A lone arginine stands among the valines, aromatic rings and exposed backbone of the site considered here, on the ApaG domain of a Verrucomicrobiales bacterium. The binder is a nanobody. All structures are modelled, and whether a mutation strengthens, weakens or maintains binding is decided by computation, not measurement.

Target sequence: MPSLEAPADKPHPFVYFVTIKNNSDKTVKICGRKWVITGSNREKTIVEGDGVVGQFPKISVGDNFSYNSYHVVDSDCVVEGSFFGETDTGIPIFTRIPRFELNVPKWA

Starting nanobody: EVQLVESGGGLVQAGGSLRLSCVASGITDGIYNMAWYRQPPGNERDWVATIQIFGTDYADSVKGRFTVSRDNAKNTLYLQMNSLEPEDTATYYCWDDYHQIWGQGTLVTVSS

Predicted structure:
């Protein structure tokens, strides 16, 4: 959610909405996430953490888990995300979401 | 650095109510995606409730009795606990999902 009134050099929180759908043949547990944020200067920032929104969802076959969160950025950037976890037998899993852009409102 | 400090725990009789607070310090952006966990004596830490930018969610065992809320003017997360049961006895912790930090915990004891 861009701010029309924020100065260009101030951090901007952008809210994102994610649905993680289990299209596999096993129940999966989401253990964490990793975000790669690439700024306009091509520098990368890694943001990673355990769980999602304070939870470790177990998603049955064909079910999903939806949540919202945010990234705080101070310049235009491209965001790529991934989730990691395991099946109910402990086999590691990994999934990606399509990249998206965050554009900081400009003035002056 | 970000720090979380819980308070409001204590001894309460079954059927009673308590309101827990979790004050965040060192925050410049507000508190948004936060959670409450609890650790009963001798057990693992269990998820209790989550508050997101949009929406809340609760463990089945507390749904209808507990309400999570936040006040970003005070950088404070709350847990209103009603109709307390002895099984609610635990140390309650707040969690800031963005900053990946725990509070120190506040003990709630529910007597029968």
């Amino acid at each position: 959610m861009p701010s029309l009134e924020a100065p260009a050099d101030k951090p901007h929180p952008f809210v994102y909405f994610v649905t993680i759908k289990n299209n596999s043949d096993k129940t999966v547990k989401i253990c964490g996430r990793k975000w790669v944020i690439t700024g306009s200067n091509r520098e990368k920032t890694i943001v990673e953490g355990d769980g999602v929104v304070g939870q470790f969802p177990k998603i049955s076959v064909g079910d999903n888990f939806s949540y919202n969160s945010y990234h705080v950025v101070d310049s235009d950037c491209v965001v790529e995300g991934s989730f990691f976890g395991e099946t109910d037998t402990g086999i590691p899993i990994f999934t990606r979401i399509p990249r998206f852009e965050l554009n900081v409102p400009k003035w002056a | 650095e970000v720090q979380l400090v819980e308070s409001g725990g204590g001894l309460v009789q079954a059927g009673g109510s308590l309101r827990l607070s979790c004050v965040a310090s060192g925050i410049t952006d507000g508190i948004y995606n936060m959670a409450w966990y609890r650790q009963p004596p001798g057990n693992e830490r269990d998820w209790v409730a989550t508050i997101q930018i949009f929406g809340t969610d609760y463990a089945d065992s507390v749904k209808g009795r507990f309400t999570v809320s936040r006040d970003n003017a005070k950088n404070t997360l709350y847990l209103q606990m009603n109709s307390l049961e002895p099984e609610d006895t635990a140390t309650y912790y707040c969690w800031d999902d963005y900053h990946q930090i725990w509070g120190q915990g506040t003990l709630v004891t529910v007597s029968s």

Numbering is sequential along each chain, with no antibody scheme. Initially, the binder's CDR1 lies against target Val53, Ser69 and Tyr70, and CDR2 covers target Val15, Phe17 and Asn68. In CDR3, binder Asp97 forms a salt bridge with that arginine, Arg33. Each mutant is built from and compared with the incumbent, the best nanobody so far, and only an improvement is carried forward.

The first mutant, Tyr32Leu with Phe54Gln, is predicted to be deleterious. Leucine preserves the CDR1 contact with target Tyr70. In CDR2, glutamine keeps the backbone hydrogen bond to target Asn68 and still meets Phe17, but no longer packs against Val15 or Asn68. A polar amide probably covers this largely apolar patch less well than a ring.

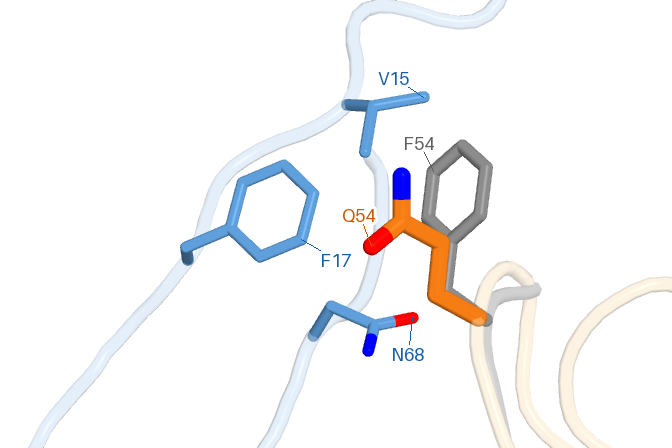
Phe54Gln beside target Val15, Phe17 and Asn68, with the old side chain gray, the new one orange and the target blue. Only one of the repeated predictions is pictured each time, with dashes for its possible hydrogen bonds; the text counts only contacts that most of the models share.

Asp29Tyr with Tyr32Leu, both in CDR1, is predicted to be beneficial. Where aspartate only grazes target Val72, tyrosine rests on Pro13 and Val72 and hydrogen-bonds to the Pro11 backbone. Binder Leu32 adds target Leu4, and binder Tyr98 gains target Val72. Broader hydrophobic coverage plausibly explains the gain, and this mutant becomes the incumbent.

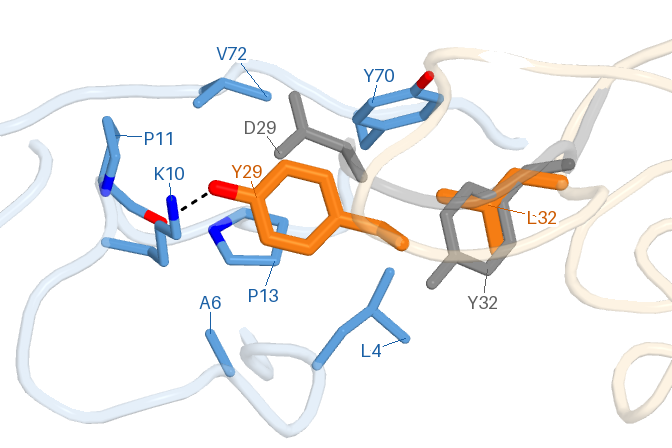
Asp29Tyr and Tyr32Leu near target Leu4, Pro11, Pro13, Tyr70 and Val72.

For Tyr29Ser with Leu32Tyr, the prediction is strongly deleterious. Serine merely brushes target Tyr70, and the new contacts with target Leu4, Pro11, Pro13 and Val72 disappear. This suggests that the earlier gain involves filling space, beyond simply removing a charge.

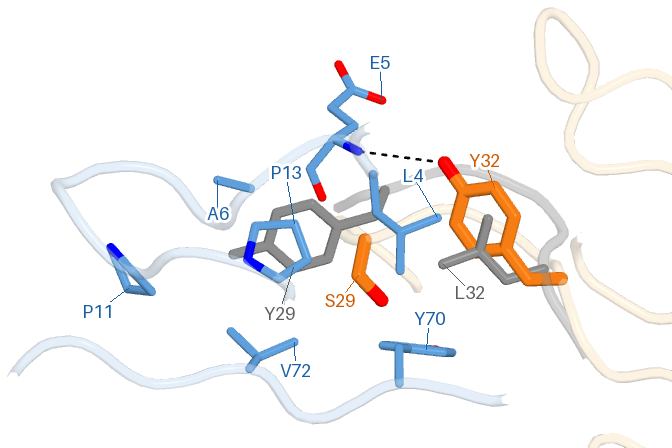
Tyr29Ser and Leu32Tyr with target Leu4, Pro13, Tyr70 and Val72.

Combining Tyr29Thr and Tyr98Ile is predicted to be deleterious. Threonine holds target Pro13 but loses the bond to Pro11, while isoleucine in CDR3 holds target Tyr70. Both give up target Val72, perhaps because these branched side chains lack a ring's reach.

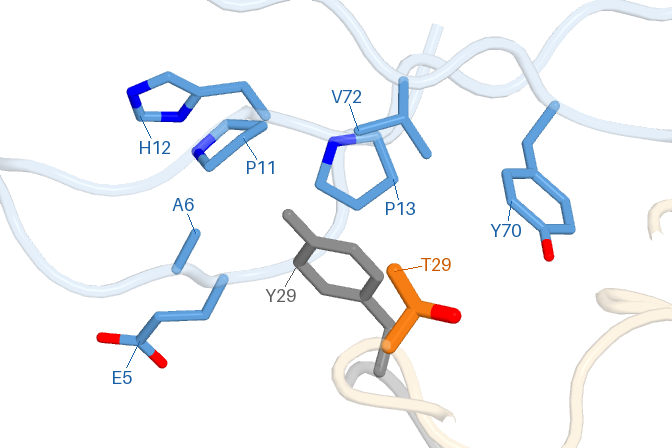
Tyr29Thr beside target Pro11, Pro13 and Val72.

Ala35Asp with Gln52Glu is predicted to be strongly deleterious, and the mutant cannot be placed reliably on the target. In the incumbent, binder Ala35 lies close to target Gly54, while binder Gln52 fits against target Val53, Tyr67 and Asn68 and bonds to the Asn68 backbone. Burying two carboxylates here is probably costly, and glutamate cannot donate a hydrogen bond as glutamine does.

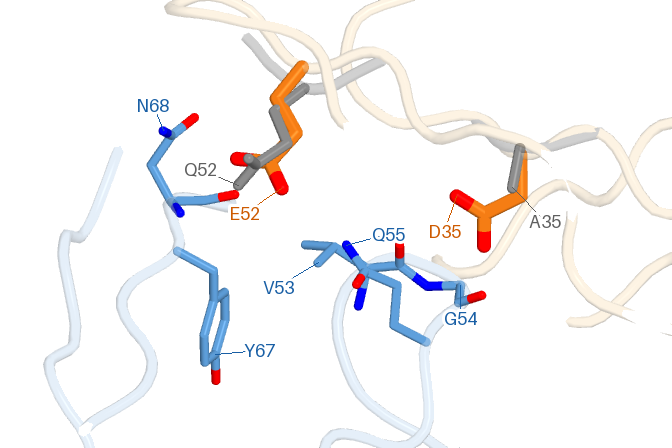
Gln52Glu and Ala35Asp laid onto the incumbent's pose, near target Val53, Gly54, Tyr67 and Asn68.

Asn33Ala with Tyr98Phe is predicted to be beneficial. In CDR1, alanine surrenders hydrogen bonds to target Ser69 and the Asn68 backbone, and only skims Val53 and Ser69. Phenylalanine keeps the CDR3 ring against target Tyr70 and Val72, and binder Ile53 gains target Leu4. The removed polar groups may not repay the cost of shedding water, although neither mutation is tested alone. Both enter the incumbent, joining Tyr29 and Leu32.

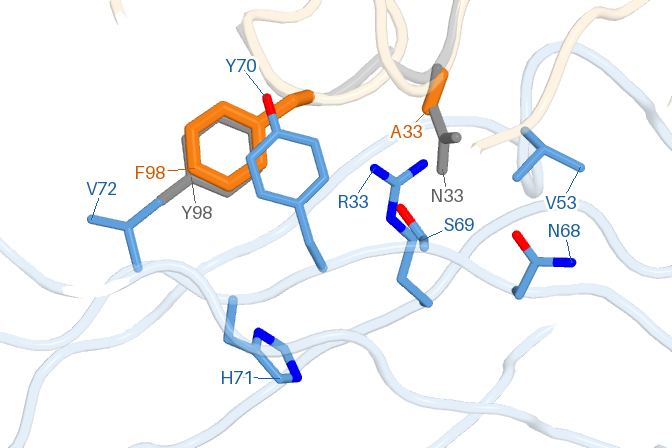
Tyr98Phe and Asn33Ala with target Val53, Asn68, Ser69, Tyr70 and Val72.

A deleterious effect is predicted for Tyr29Trp with Gln52Tyr. Tryptophan touches target Pro11 but loses the hydrogen bond to it, along with the Ala6 contact. The new tyrosine trades a bond to the target Asn68 backbone for one to Gln55. Packing on target Leu4 also goes, as does the bond from binder Asp97 to target Gly54, so the larger rings may unsettle their neighbours.

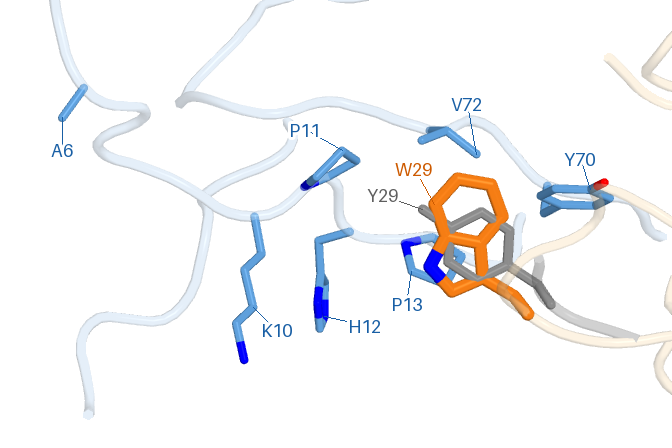
Tyr29Trp near target Ala6, Pro11, Pro13 and Val72.

Phe54Leu with Phe98Tyr is predicted to be strongly deleterious. Leucine retains target Phe17 but stops packing against Val15 and Asn68, just as glutamine does, which hints that shape matters as well as hydrophobicity. Binder Tyr98 adds target His71 and a bond to the Val72 backbone, yet binder Tyr29 loses target Ala6 and Pro11. A local gain can accompany losses in another loop.

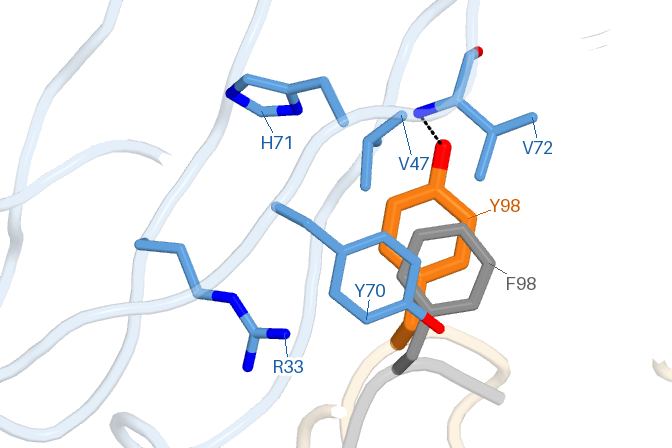
Phe98Tyr beside target Tyr70, His71 and Val72.

The pairing of Ile53Leu and Phe98Arg is predicted to be strongly deleterious. In CDR2, leucine keeps target Leu4 and Val15 but loses Ser69 and Tyr70, so even an isomer fits differently. Arginine still lies on target Tyr70 and Val72, but brings a positive charge to an apolar surface near Arg33. Either effect could be responsible.

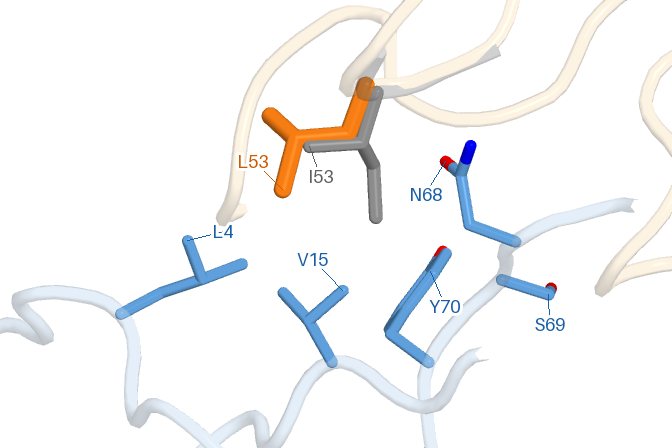
Ile53Leu among target Leu4, Val15, Asn68, Ser69 and Tyr70.

With Asp97Gly and Phe98Leu in CDR3, the predicted effect is strongly deleterious, and no dependable pose emerges. The incumbent's Asp97 pairs with target Arg33 and hydrogen-bonds to the backbone of target Val53 and Gly54. Glycine has no side chain to sustain that network, and leucine may cover target Tyr70 and Val72 less fully.

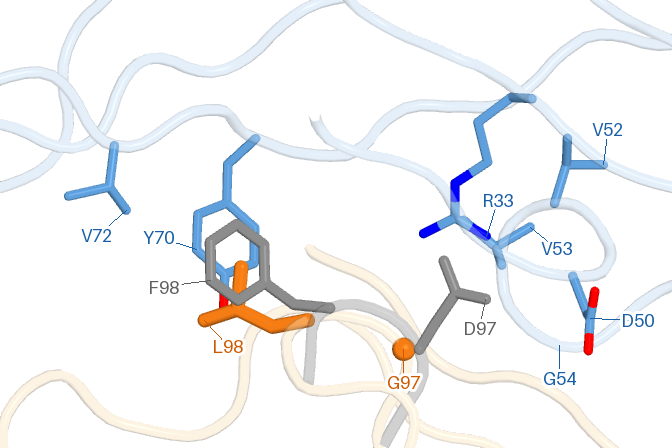
Asp97Gly and Phe98Leu laid onto the incumbent's pose, with target Arg33, Val53, Gly54, Tyr70 and Val72.

Thr50Ser with Phe54Gly, both in CDR2, is predicted to be deleterious. Serine preserves threonine's packing and hydrogen bond at target Val53, whereas glycine makes no lasting contact. The nanobody shifts, and its Tyr29 and framework Tyr37 lose their bonds to the target backbone. The missing ring is the likelier cause, though it is not isolated.

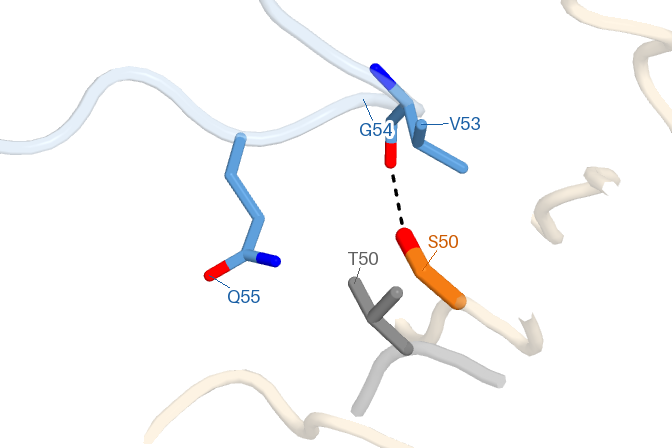
Thr50Ser beside target Val53, Gly54 and Gln55.

Phe54Trp with Asp97Tyr is predicted to be strongly deleterious. Without a trustworthy pose, only the old contacts guide us. Tyrosine cannot replace the salt bridge to target Arg33, and tryptophan may crowd target Val15 and Phe17.

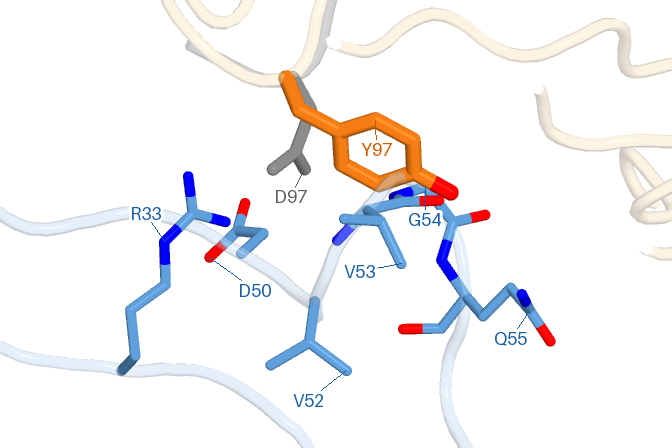
Asp97Tyr laid onto the incumbent's pose, near target Arg33, Val53 and Gly54.

In CDR1, Thr28Leu with Tyr29Leu is predicted to be strongly deleterious, again leaving the pose uncertain. Binder Thr28 has only a glancing contact with target Lys10 to lose. At position 29, leucine lacks both the ring that covers target Pro13 and the hydroxyl suited to bonding Pro11, which may contribute.

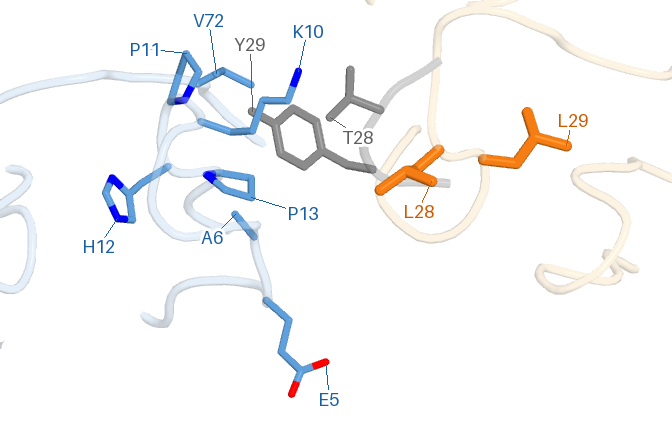
Tyr29Leu and Thr28Leu laid onto the incumbent's pose, with target Lys10, Pro11, Pro13 and Val72.

Ala35Gly with Phe98Tyr gives a deleterious prediction. Glycine removes a faint contact with target Val53 and Gly54. Tyrosine again gains target His71 and the Val72 backbone bond, while binder Tyr29 again loses target Ala6 and Pro11. The recurrence suggests that a hydroxyl at position 98 disturbs CDR1.

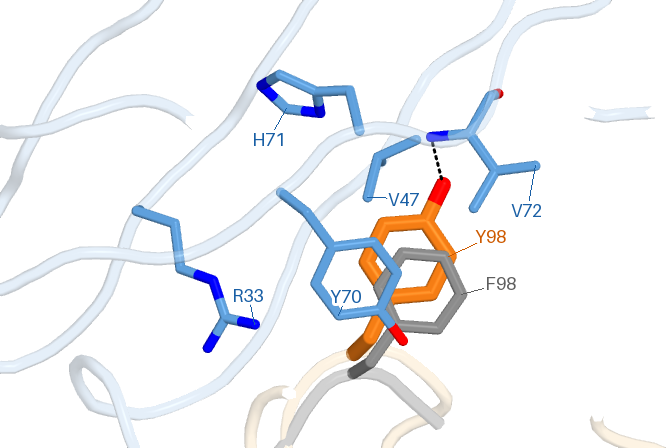
Phe98Tyr near target Arg33, Tyr70, His71 and Val72.

Together, Tyr29Trp and Asp57Asn are predicted to be deleterious. Asparagine in CDR2 gains a hydrogen bond to target Gln55. Tryptophan keeps target Pro13 and Val72 but loses Ala6 and the Pro11 bond, and binder Ile53 leaves target Leu4. The new bond apparently does not offset these losses.

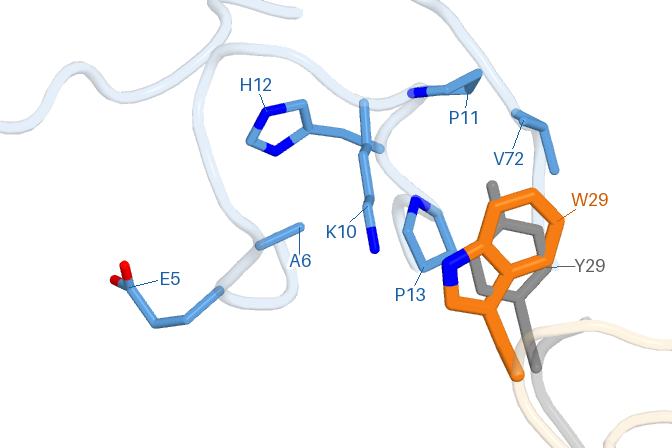
Tyr29Trp beside target Ala6, Pro11, Pro13 and Val72.

Ala33Leu with Asp97Tyr is predicted to be strongly deleterious, with no reliable complex to inspect. Besides the loss of the charged partner for target Arg33, leucine may overfill the space beside target Val53 and Ser69.

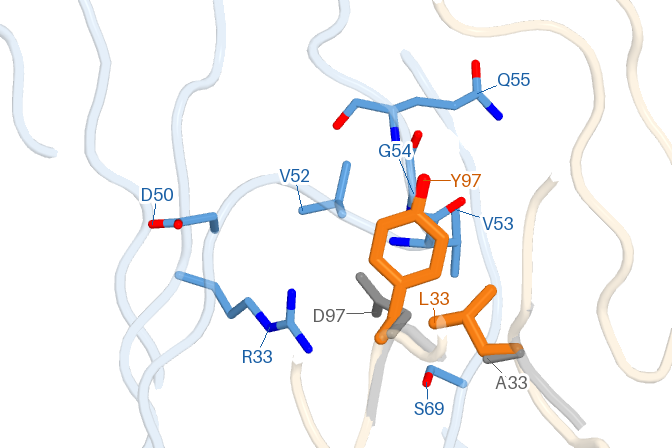
Asp97Tyr and Ala33Leu laid onto the incumbent's pose, near target Arg33, Val53, Gly54 and Ser69.

For Asp97Tyr with Gln100Ser, the prediction is strongly deleterious and the pose unresolved. In the incumbent's CDR3, Gln100 rests on target Gly49 and bonds to the Asp50 backbone, which serine may be too short to reach. Every mutant lacking Asp97 loses a credible pose, implicating that residue, although each carries a second mutation.

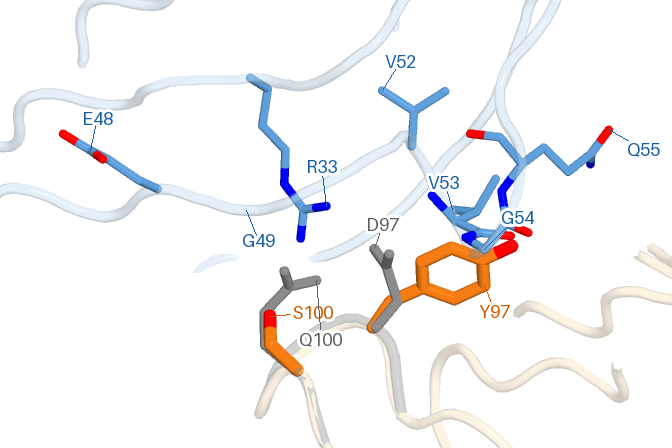
Asp97Tyr and Gln100Ser laid onto the incumbent's pose, with target Arg33, Gly49, Val53 and Gly54.

The best design overall carries Asp29Tyr, Tyr32Leu, Asn33Ala and Tyr98Phe. It is predicted to bind far better than the starting nanobody, and its interface is modelled with moderate confidence.

Final nanobody: EVQLVESGGGLVQAGGSLRLSCVASGITYGILAMAWYRQPPGNERDWVATIQIFGTDYADSVKGRFTVSRDNAKNTLYLQMNSLEPEDTATYYCWDDFHQIWGQGTLVTVSS

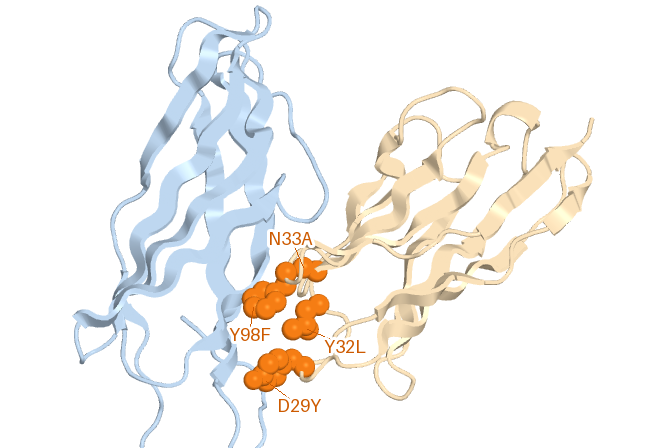
The final complex, with the target pale blue, the binder pale orange and side chains that differ from the start as orange spheres.

For this target, the predictions favor a charged anchor alongside closely fitted hydrophobic side chains, with the caveat that every preference is inferred from paired mutations. The anchor is binder Asp97, facing target Arg33 and the Val53 and Gly54 backbone. CDR1 does best with tyrosine at 29 for target Pro11, Pro13 and Val72, leucine at 32 for target Leu4 and Tyr70, and a small alanine at 33. In CDR2, the favored residues are a neutral Gln52 bonding to target Asn68, a beta-branched Ile53, and Phe54 across target Val15 and Phe17. A plain phenyl ring at binder position 98 suits target Tyr70 and Val72.

The predictions argue against replacing binder Asp97, acidifying positions 35 and 52 together, shrinking or enlarging the rings at 29 and 54, and adding a hydroxyl or charge at 98. They also disfavor extra hydrogen bonds that come at the expense of the surrounding fit.